Mutating a helical minibinder against the thioesterase PaaI

Target, hydroxyphenylacetyl-CoA thioesterase PaaI: MAETAIPGVAHHILENDYASEWMGIEVLTLSDGHATIRMTLRQEMLNGFGMAHGGMIFAFADSAFALACNPASPADPDSITVAAGVDINFLKPAYQGQVITAVADRRSSAGRSGLYDIQIFAADPGAQLPGELIAEFRGRSRTISKK

Starting 94-residue minibinder: SDEEEVRRIVMELMMEDLQEIARMIREGFEDLERHRGDPAARRKDLRWIRALLKGHQDIADDMERRHGDDREAREFLRRIRALLRELRARYRRQ

Predicted complex (target, then binder):
Amino acid sequence: MAETAIPGVAHHILENDYASEWMGIEVLTLSDGHATIRMTLRQEMLNGFGMAHGGMIFAFADSAFALACNPASPADPDSITVAAGVDINFLKPAYQGQVITAVADRRSSAGRSGLYDIQIFAADPGAQLPGELIAEFRGRSRTISKK
Amino acid sequence: SDEEEVRRIVMELMMEDLQEIARMIREGFEDLERHRGDPAARRKDLRWIRALLKGHQDIADDMERRHGDDREAREFLRRIRALLRELRARYRRQ
């Protein structure tokens, strides 16, 4: 079981995030509008062709998106930012044992909406990270306030 | 270009957001009517409606700054600002 959150960073969406724990997601950097995360592809994450299942790459990218959208110290603590719509383009396959990295960045924001670009990379074990671009994810966010 | 695409996407998101907020304001007035005779509930409803009106105005102003040269945006803003004026008048009558 992963014991690690990034030292010096407390963030409510990391608490009880069992999906991220199951995936073995490691948070490398985290700031307002930015997140970089990493994980190692395991056998149970593969499709029937021996490649990373597209749904697993999507879930990984979505985790980076959520972290980038929801800063640890939000300006309005009674609000949460959620996905309003997403697109993903799969560019290259990835394989068991590779380390994948997602880099999420806020591209623009207006009113209650934001637009984020997430790039996903893969590198072989022992290779220089983050490796080659394997997918691009564009997420549209909406900030919801409590009534 | 990608910058033009991003600009278009953001404009569309702002239009969708403004329409949704207008619907939320109307729902707020329905709640206000439903809570006739309940002053505490009505105060909560009025605070909510007031916050939505401010948010709507702020987003419309930002859209005009960002996209005021776009014909579709100008036409949309004309309609949405007329609606906002009607909703503000209704709020003031409460």

The site on PaaI was a stretch of strands bearing Leu115, Arg107, Arg138, Arg140 and Arg142, along with the loop residues Gly111, Arg112 and Lys147. The binder met it with helices 1 and 2. All structures and binding outcomes here were computer predictions, with nothing measured. Each variant was built on the current lead, initially the starting design, and compared with it.

The sequence containing D45H was predicted to bind more loosely. Binder Asp45, on helix 2, had only grazed target Lys147, and histidine found no steady partner. Binder Ile21 also lost its packing against target Arg112. Even a loosely placed acid may have helped near a lysine.

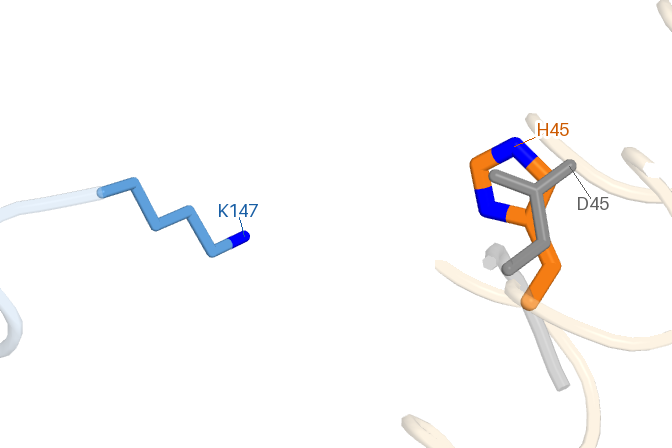
D45H near target Lys147, with the old side chain gray, the new one orange and the target blue. Only one of the repeated predictions is pictured each time, with dashes for its possible hydrogen bonds; the text goes by what most predictions agree on, which may be fewer bonds.

R66K was expected to leave the binder far less able to bind. On helix 2, Arg66 had hydrogen-bonded to the backbone of target Ser109 and rested against Ala110. With lysine, no reliable pose emerged. The charge was conserved, so arginine's reach and flat hydrogen-bonding head probably mattered.

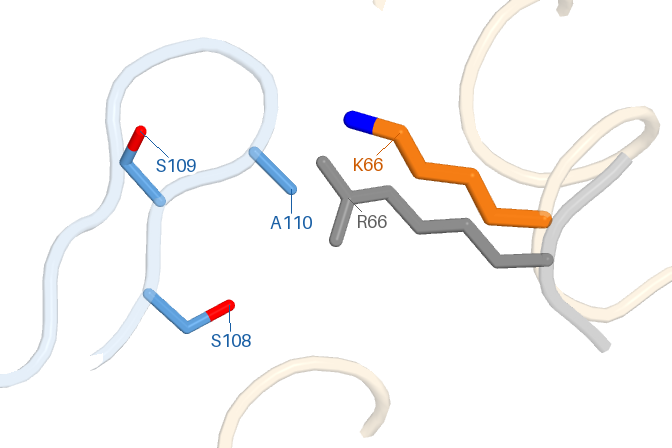
R66K with target Ser108, Ser109 and Ala110.

The binder with E20F fell far short of the current lead in the predictions. Glu20, on helix 1, had formed salt bridges with target Arg112 and Arg142, and the variant could not be placed with confidence. A bulky, uncharged ring presumably fitted poorly between those arginines.

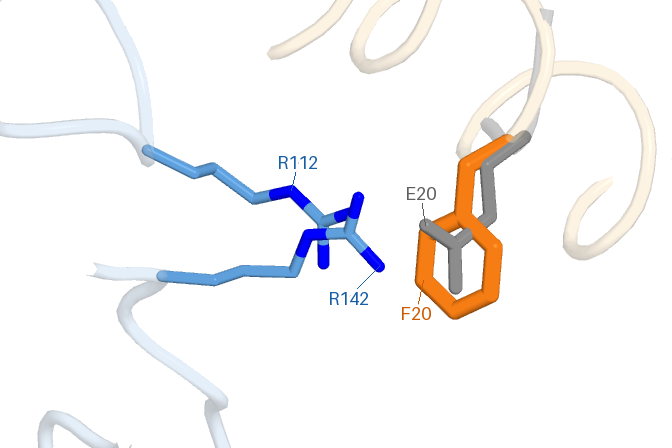
E20F overlaid on the earlier pose, with target Arg112 and Arg142.

For D17P/R66Q, the computed binding outlook was strongly negative. Binder Asp17 had held target Arg112 through a salt bridge, packing and a backbone hydrogen bond, and no convincing complex remained. Proline could have distorted helix 1, while glutamine may have missed the target Ser109 backbone. Their effects could not be separated.

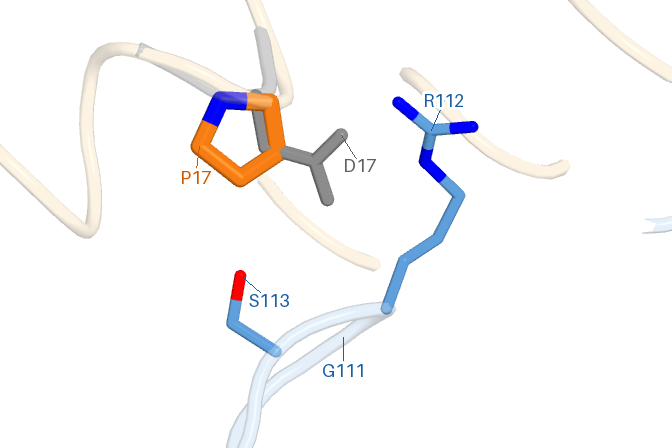
D17P overlaid on the earlier pose, with target Gly111, Arg112 and Ser113.

With I9F, predicted affinity declined sharply. Ile9, on helix 1, had sat against target Leu115, a hydrophobic spot among the arginines. Phenylalanine left the pose uncertain, suggesting that the space could not take a larger, rigid ring.

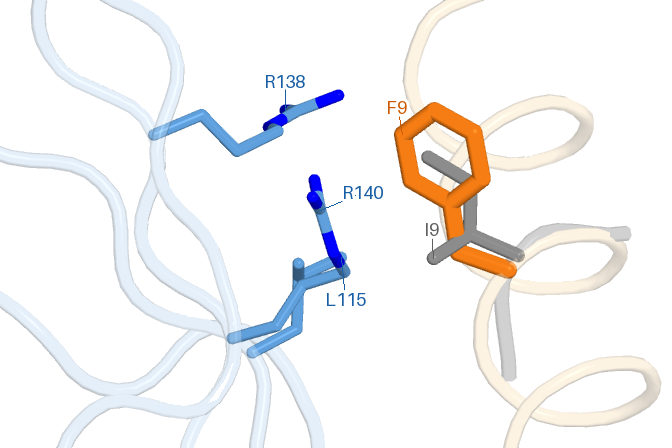
I9F overlaid on the earlier pose, with target Leu115, Arg138 and Arg140.

The D62L sequence was modelled as binding less tightly. Asp62, on helix 2, had skimmed target Ala110 and Gly111, and leucine packed properly against Ala110. However, binder Arg66 lost its own contact there, and binder Asp17 lost its bond to the target Arg112 backbone while gaining a salt bridge to Arg142. The gains apparently did not cover the losses.

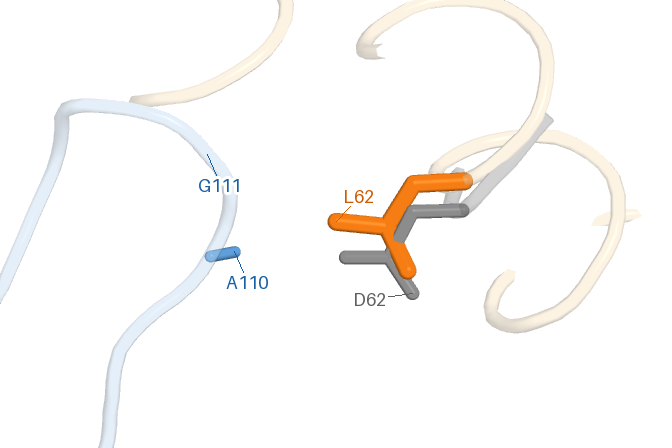
D62L with target Ala110 and Gly111.

D2E/R66Q was predicted to make the design much less capable of binding. Binder Asp2 had paired with target Arg107 and Arg138, and binder Arg66 with the target Ser109 backbone. No trustworthy pose survived. This fitted the earlier sensitivity at position 66, though the longer acid could also have contributed.

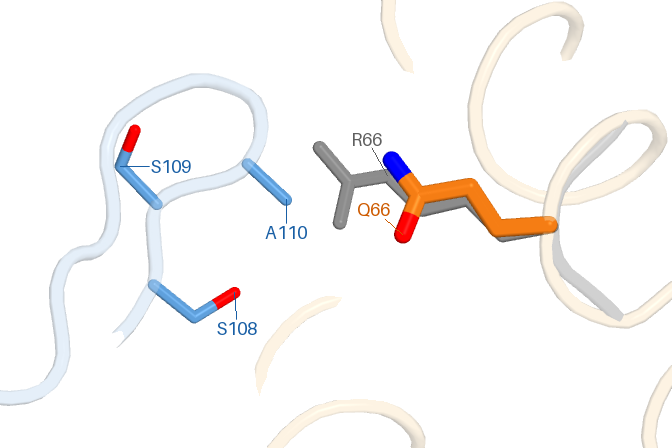
R66Q overlaid on the earlier pose, with target Ser108, Ser109 and Ala110.

The W48E binder was computed to trail the current lead by a wide margin. Trp48, on helix 2, had lain against target Lys147. Glutamate offered an opposite charge yet gave no dependable pose, so the broad ring probably supplied a surface that charge could not replace.

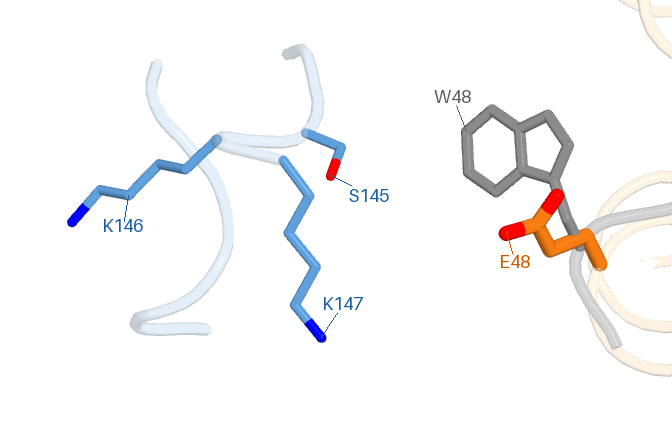
W48E with target Ser145, Lys146 and Lys147.

The predicted outlook for D2E/I9L was very unfavorable. Binder Glu2 kept the salt bridge to target Arg107, lost the one to Arg138 and sat near the like-charged Asp117. Binder Leu9 still touched target Leu115 and added Arg138, while binder Asp17 gained a bridge to target Arg142. Repulsion at position 2 was a plausible cause, but neither mutation was tested alone.

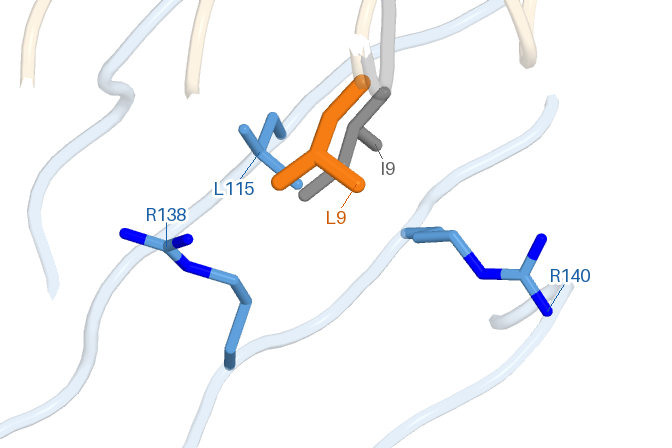
I9L with target Leu115, Arg138 and Arg140.

For I59L, predicted affinity improved, and this variant became the current lead. Ile59, on helix 2, had packed against target Gly111, whereas leucine only brushed Ala110 and Gly111. Binder Asp17 gained a bridge to target Arg142 but lost its bond to the Arg112 backbone, and binder Ile21 came off Arg112. These contacts did not clearly explain the gain, though leucine's greater preference for helices may have helped.

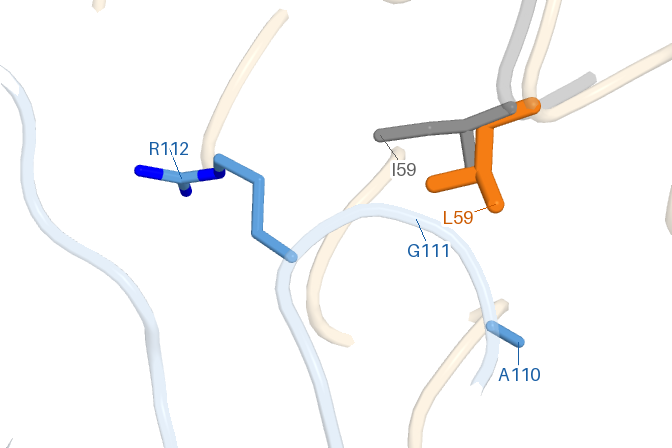
I59L with target Ala110, Gly111 and Arg112.

The sequence carrying W48R was predicted to bind far more weakly. Arginine gave up tryptophan's packing against target Lys147 and made no lasting contact. Binder Asp31 also lost its bridge to that lysine, and binder Asp17 its packing against target Arg112 and Arg142. With both charges now faring badly at position 48, loss of the ring looked like the common cause.

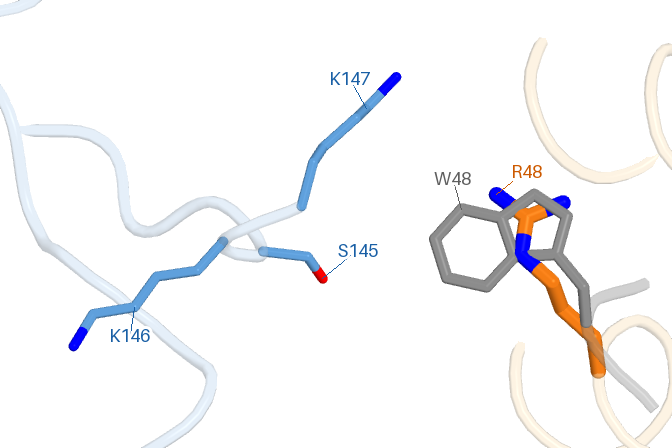
W48R with target Ser145, Lys146 and Lys147.

M24F was expected to reduce the binder's ability to hold the target. At this helix 1 position, methionine and phenylalanine both hardly reached target Arg112. Binder Glu20 picked up a salt bridge to that arginine, so the contacts left the decline unexplained.

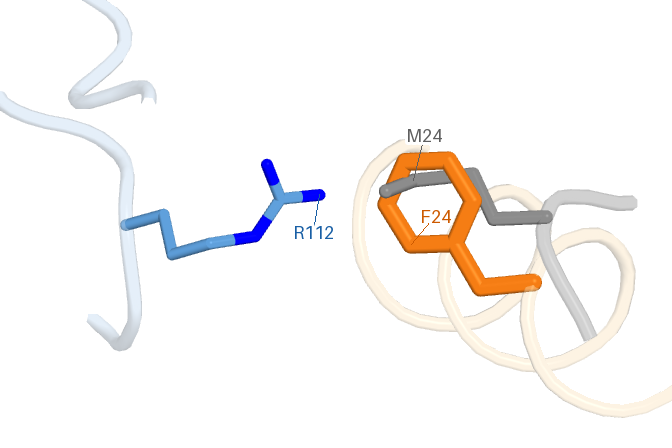
M24F with target Arg112.

The E3P/V6S binder greatly underperformed the current lead in the modelling. Early in helix 1, Glu3 had paired with target Arg107 and Val6 had leaned on target Leu115. The variant had no well-defined pose. Lost charge, lost hydrophobic packing or a disturbed helix could each have been responsible.

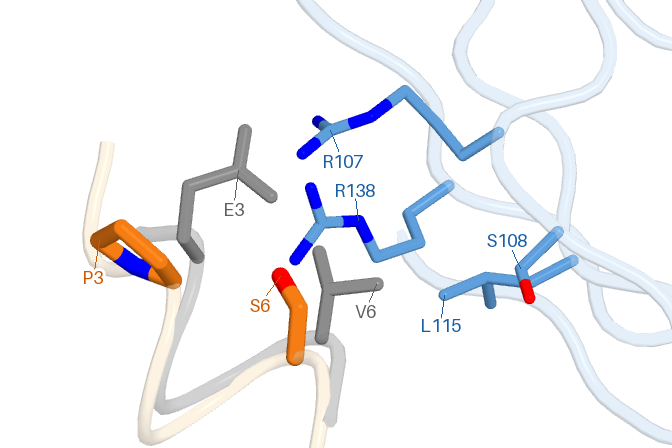
E3P/V6S overlaid on the earlier pose, with target Arg107, Ser108, Leu115 and Arg138.

For D17N, the computed outlook was much poorer. In the current lead, Asp17 both packed against and formed salt bridges with target Arg112 and Arg142. Asparagine, similar in size but neutral, gave no reliable complex, suggesting that this lead depended on the charge.

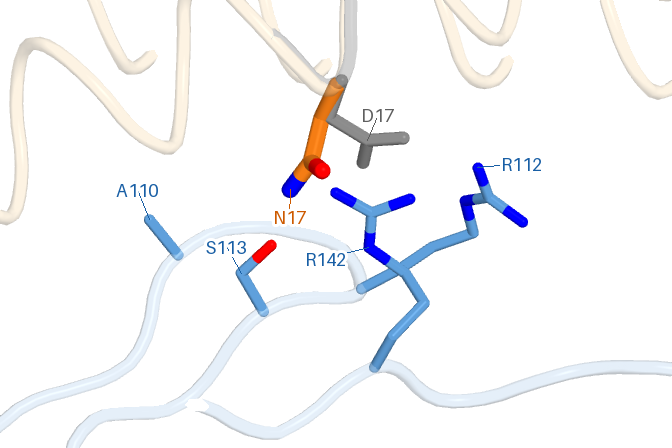
D17N overlaid on the earlier pose, with target Ala110, Arg112, Ser113 and Arg142.

With L13M/M24E, predicted affinity rose, and both mutations joined I59L in the current lead. Binder Met13 kept leucine's contacts with target Ser113 and Arg140 and also reached Gly114. Binder Glu24 turned a marginal contact with target Arg112 into a salt bridge, although binder Arg66 stopped packing against target Ala110. A flexible chain along the strand and an acid beside the arginine both made chemical sense, but neither could be credited alone.

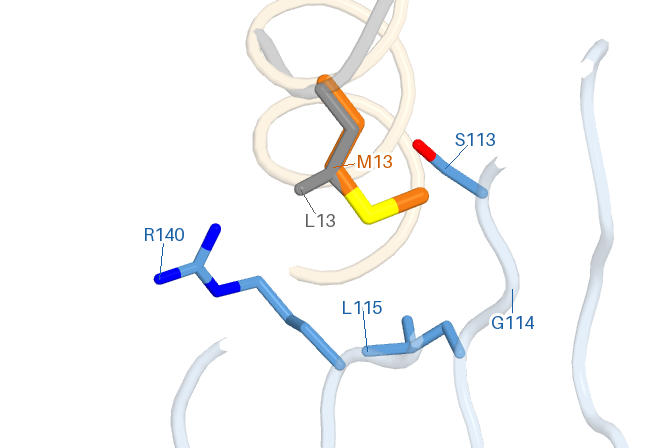
L13M with target Ser113, Gly114, Leu115 and Arg140.

On this new lead, the sequence containing D17N was predicted to bind about as tightly and was not kept. Binder Asn17 lost the bridges to target Arg112 and Arg142, retained the Arg112 backbone bond and added a hydrogen bond to Ser113. Binder Met13 and Leu59 gained packing against target Ala110 and Gly111, respectively, while binder Asp45 lost a bridge to target Lys147. Perhaps binder Glu24 now supplied enough charge to make the same mutation tolerable.

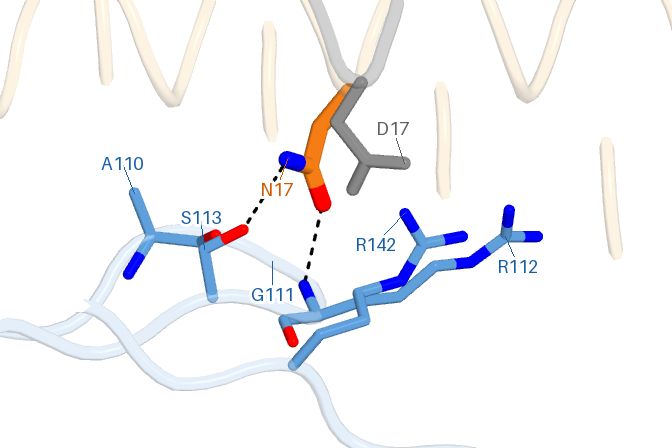
D17N with target Ala110, Gly111, Arg112, Ser113 and Arg142.

E20L was expected to leave the binder roughly as able to bind, so the current lead stood. Binder Glu20 by now made only glancing contact with target Arg112 and Arg142. Leucine packed against Arg142 while binder Asp17 lost its bridge there, possibly an even trade. The contrast with E20F could have reflected either side-chain size or the changed background.

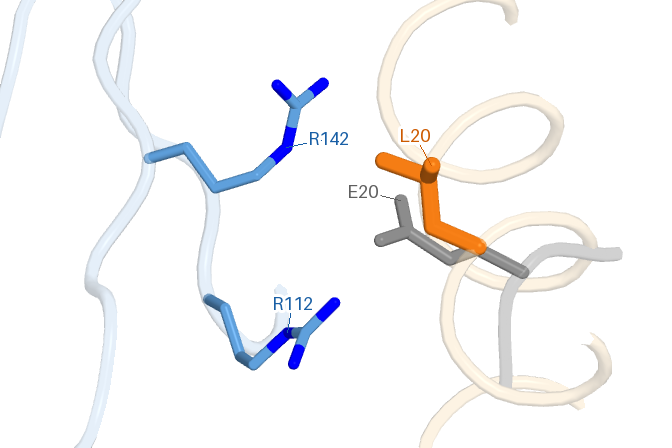
E20L with target Arg112 and Arg142.

The binder with G55E was predicted to outbind the current lead and replaced it. Gly55, on helix 2, had no stable target contact, whereas glutamate formed a salt bridge with target Arg112. Binder Asp17 gave up its own bridge to that arginine and hydrogen-bonded to the backbone and side chain of target Ser113, and binder Leu59 settled against target Gly111. The new acid may have freed Asp17, and replacing glycine may also have steadied the helix.

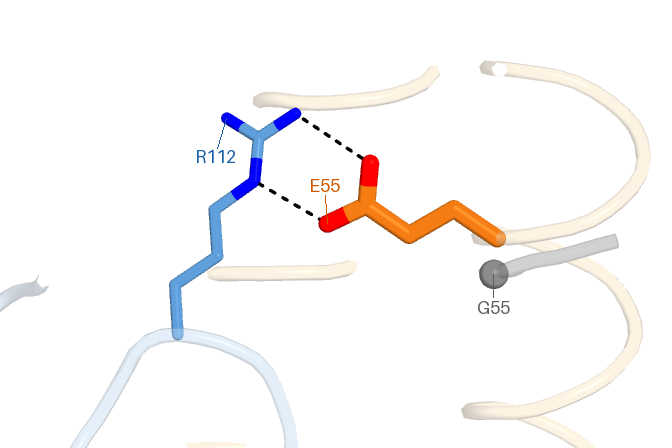
G55E with target Arg112.

The best design overall, L13M/M24E/G55E/I59L, had a confidently modelled interface and was predicted to bind far better than the start: SDEEEVRRIVMEMMMEDLQEIAREIREGFEDLERHRGDPAARRKDLRWIRALLKEHQDLADDMERRHGDDREAREFLRRIRALLRELRARYRRQ

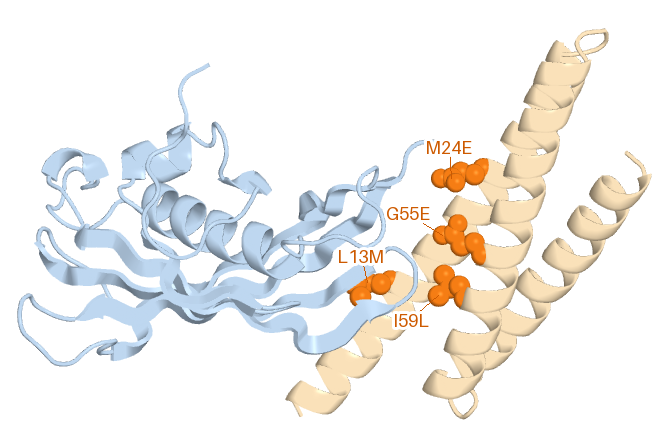
The final complex, with the target pale blue, the binder pale orange and the mutated side chains as orange spheres.

Overall, the predictions favored a binder that met this basic surface with well-placed acids: Glu24 and Glu55 for target Arg112, Asp17 for target Arg142 and Ser113, Asp2, Glu3 and Glu5 for target Arg107 and Arg138, and Asp31 and Asp45 for target Lys147. Between these they favored nonaromatic hydrophobic residues, with Val6 and Ile9 on target Leu115, and Met13, Met14, Ile21 and Leu59 along target Ala110 to Gly114. The binder also appeared to need the ring of Trp48 beside target Lys147 and the hydrogen bonds from Arg66 to target Ser108 and Ser109.

On the binder, the predictions argued against phenylalanine at 9, 20 or 24, a charge at 48, histidine at 45, leucine at 62 and replacement of Arg66. Prolines in helix 1 and glutamate at 2 were also suspect, though they appeared only alongside other mutations. Neutral residues at 17 or 20 were tolerated only in a lead that already carried L13M/M24E.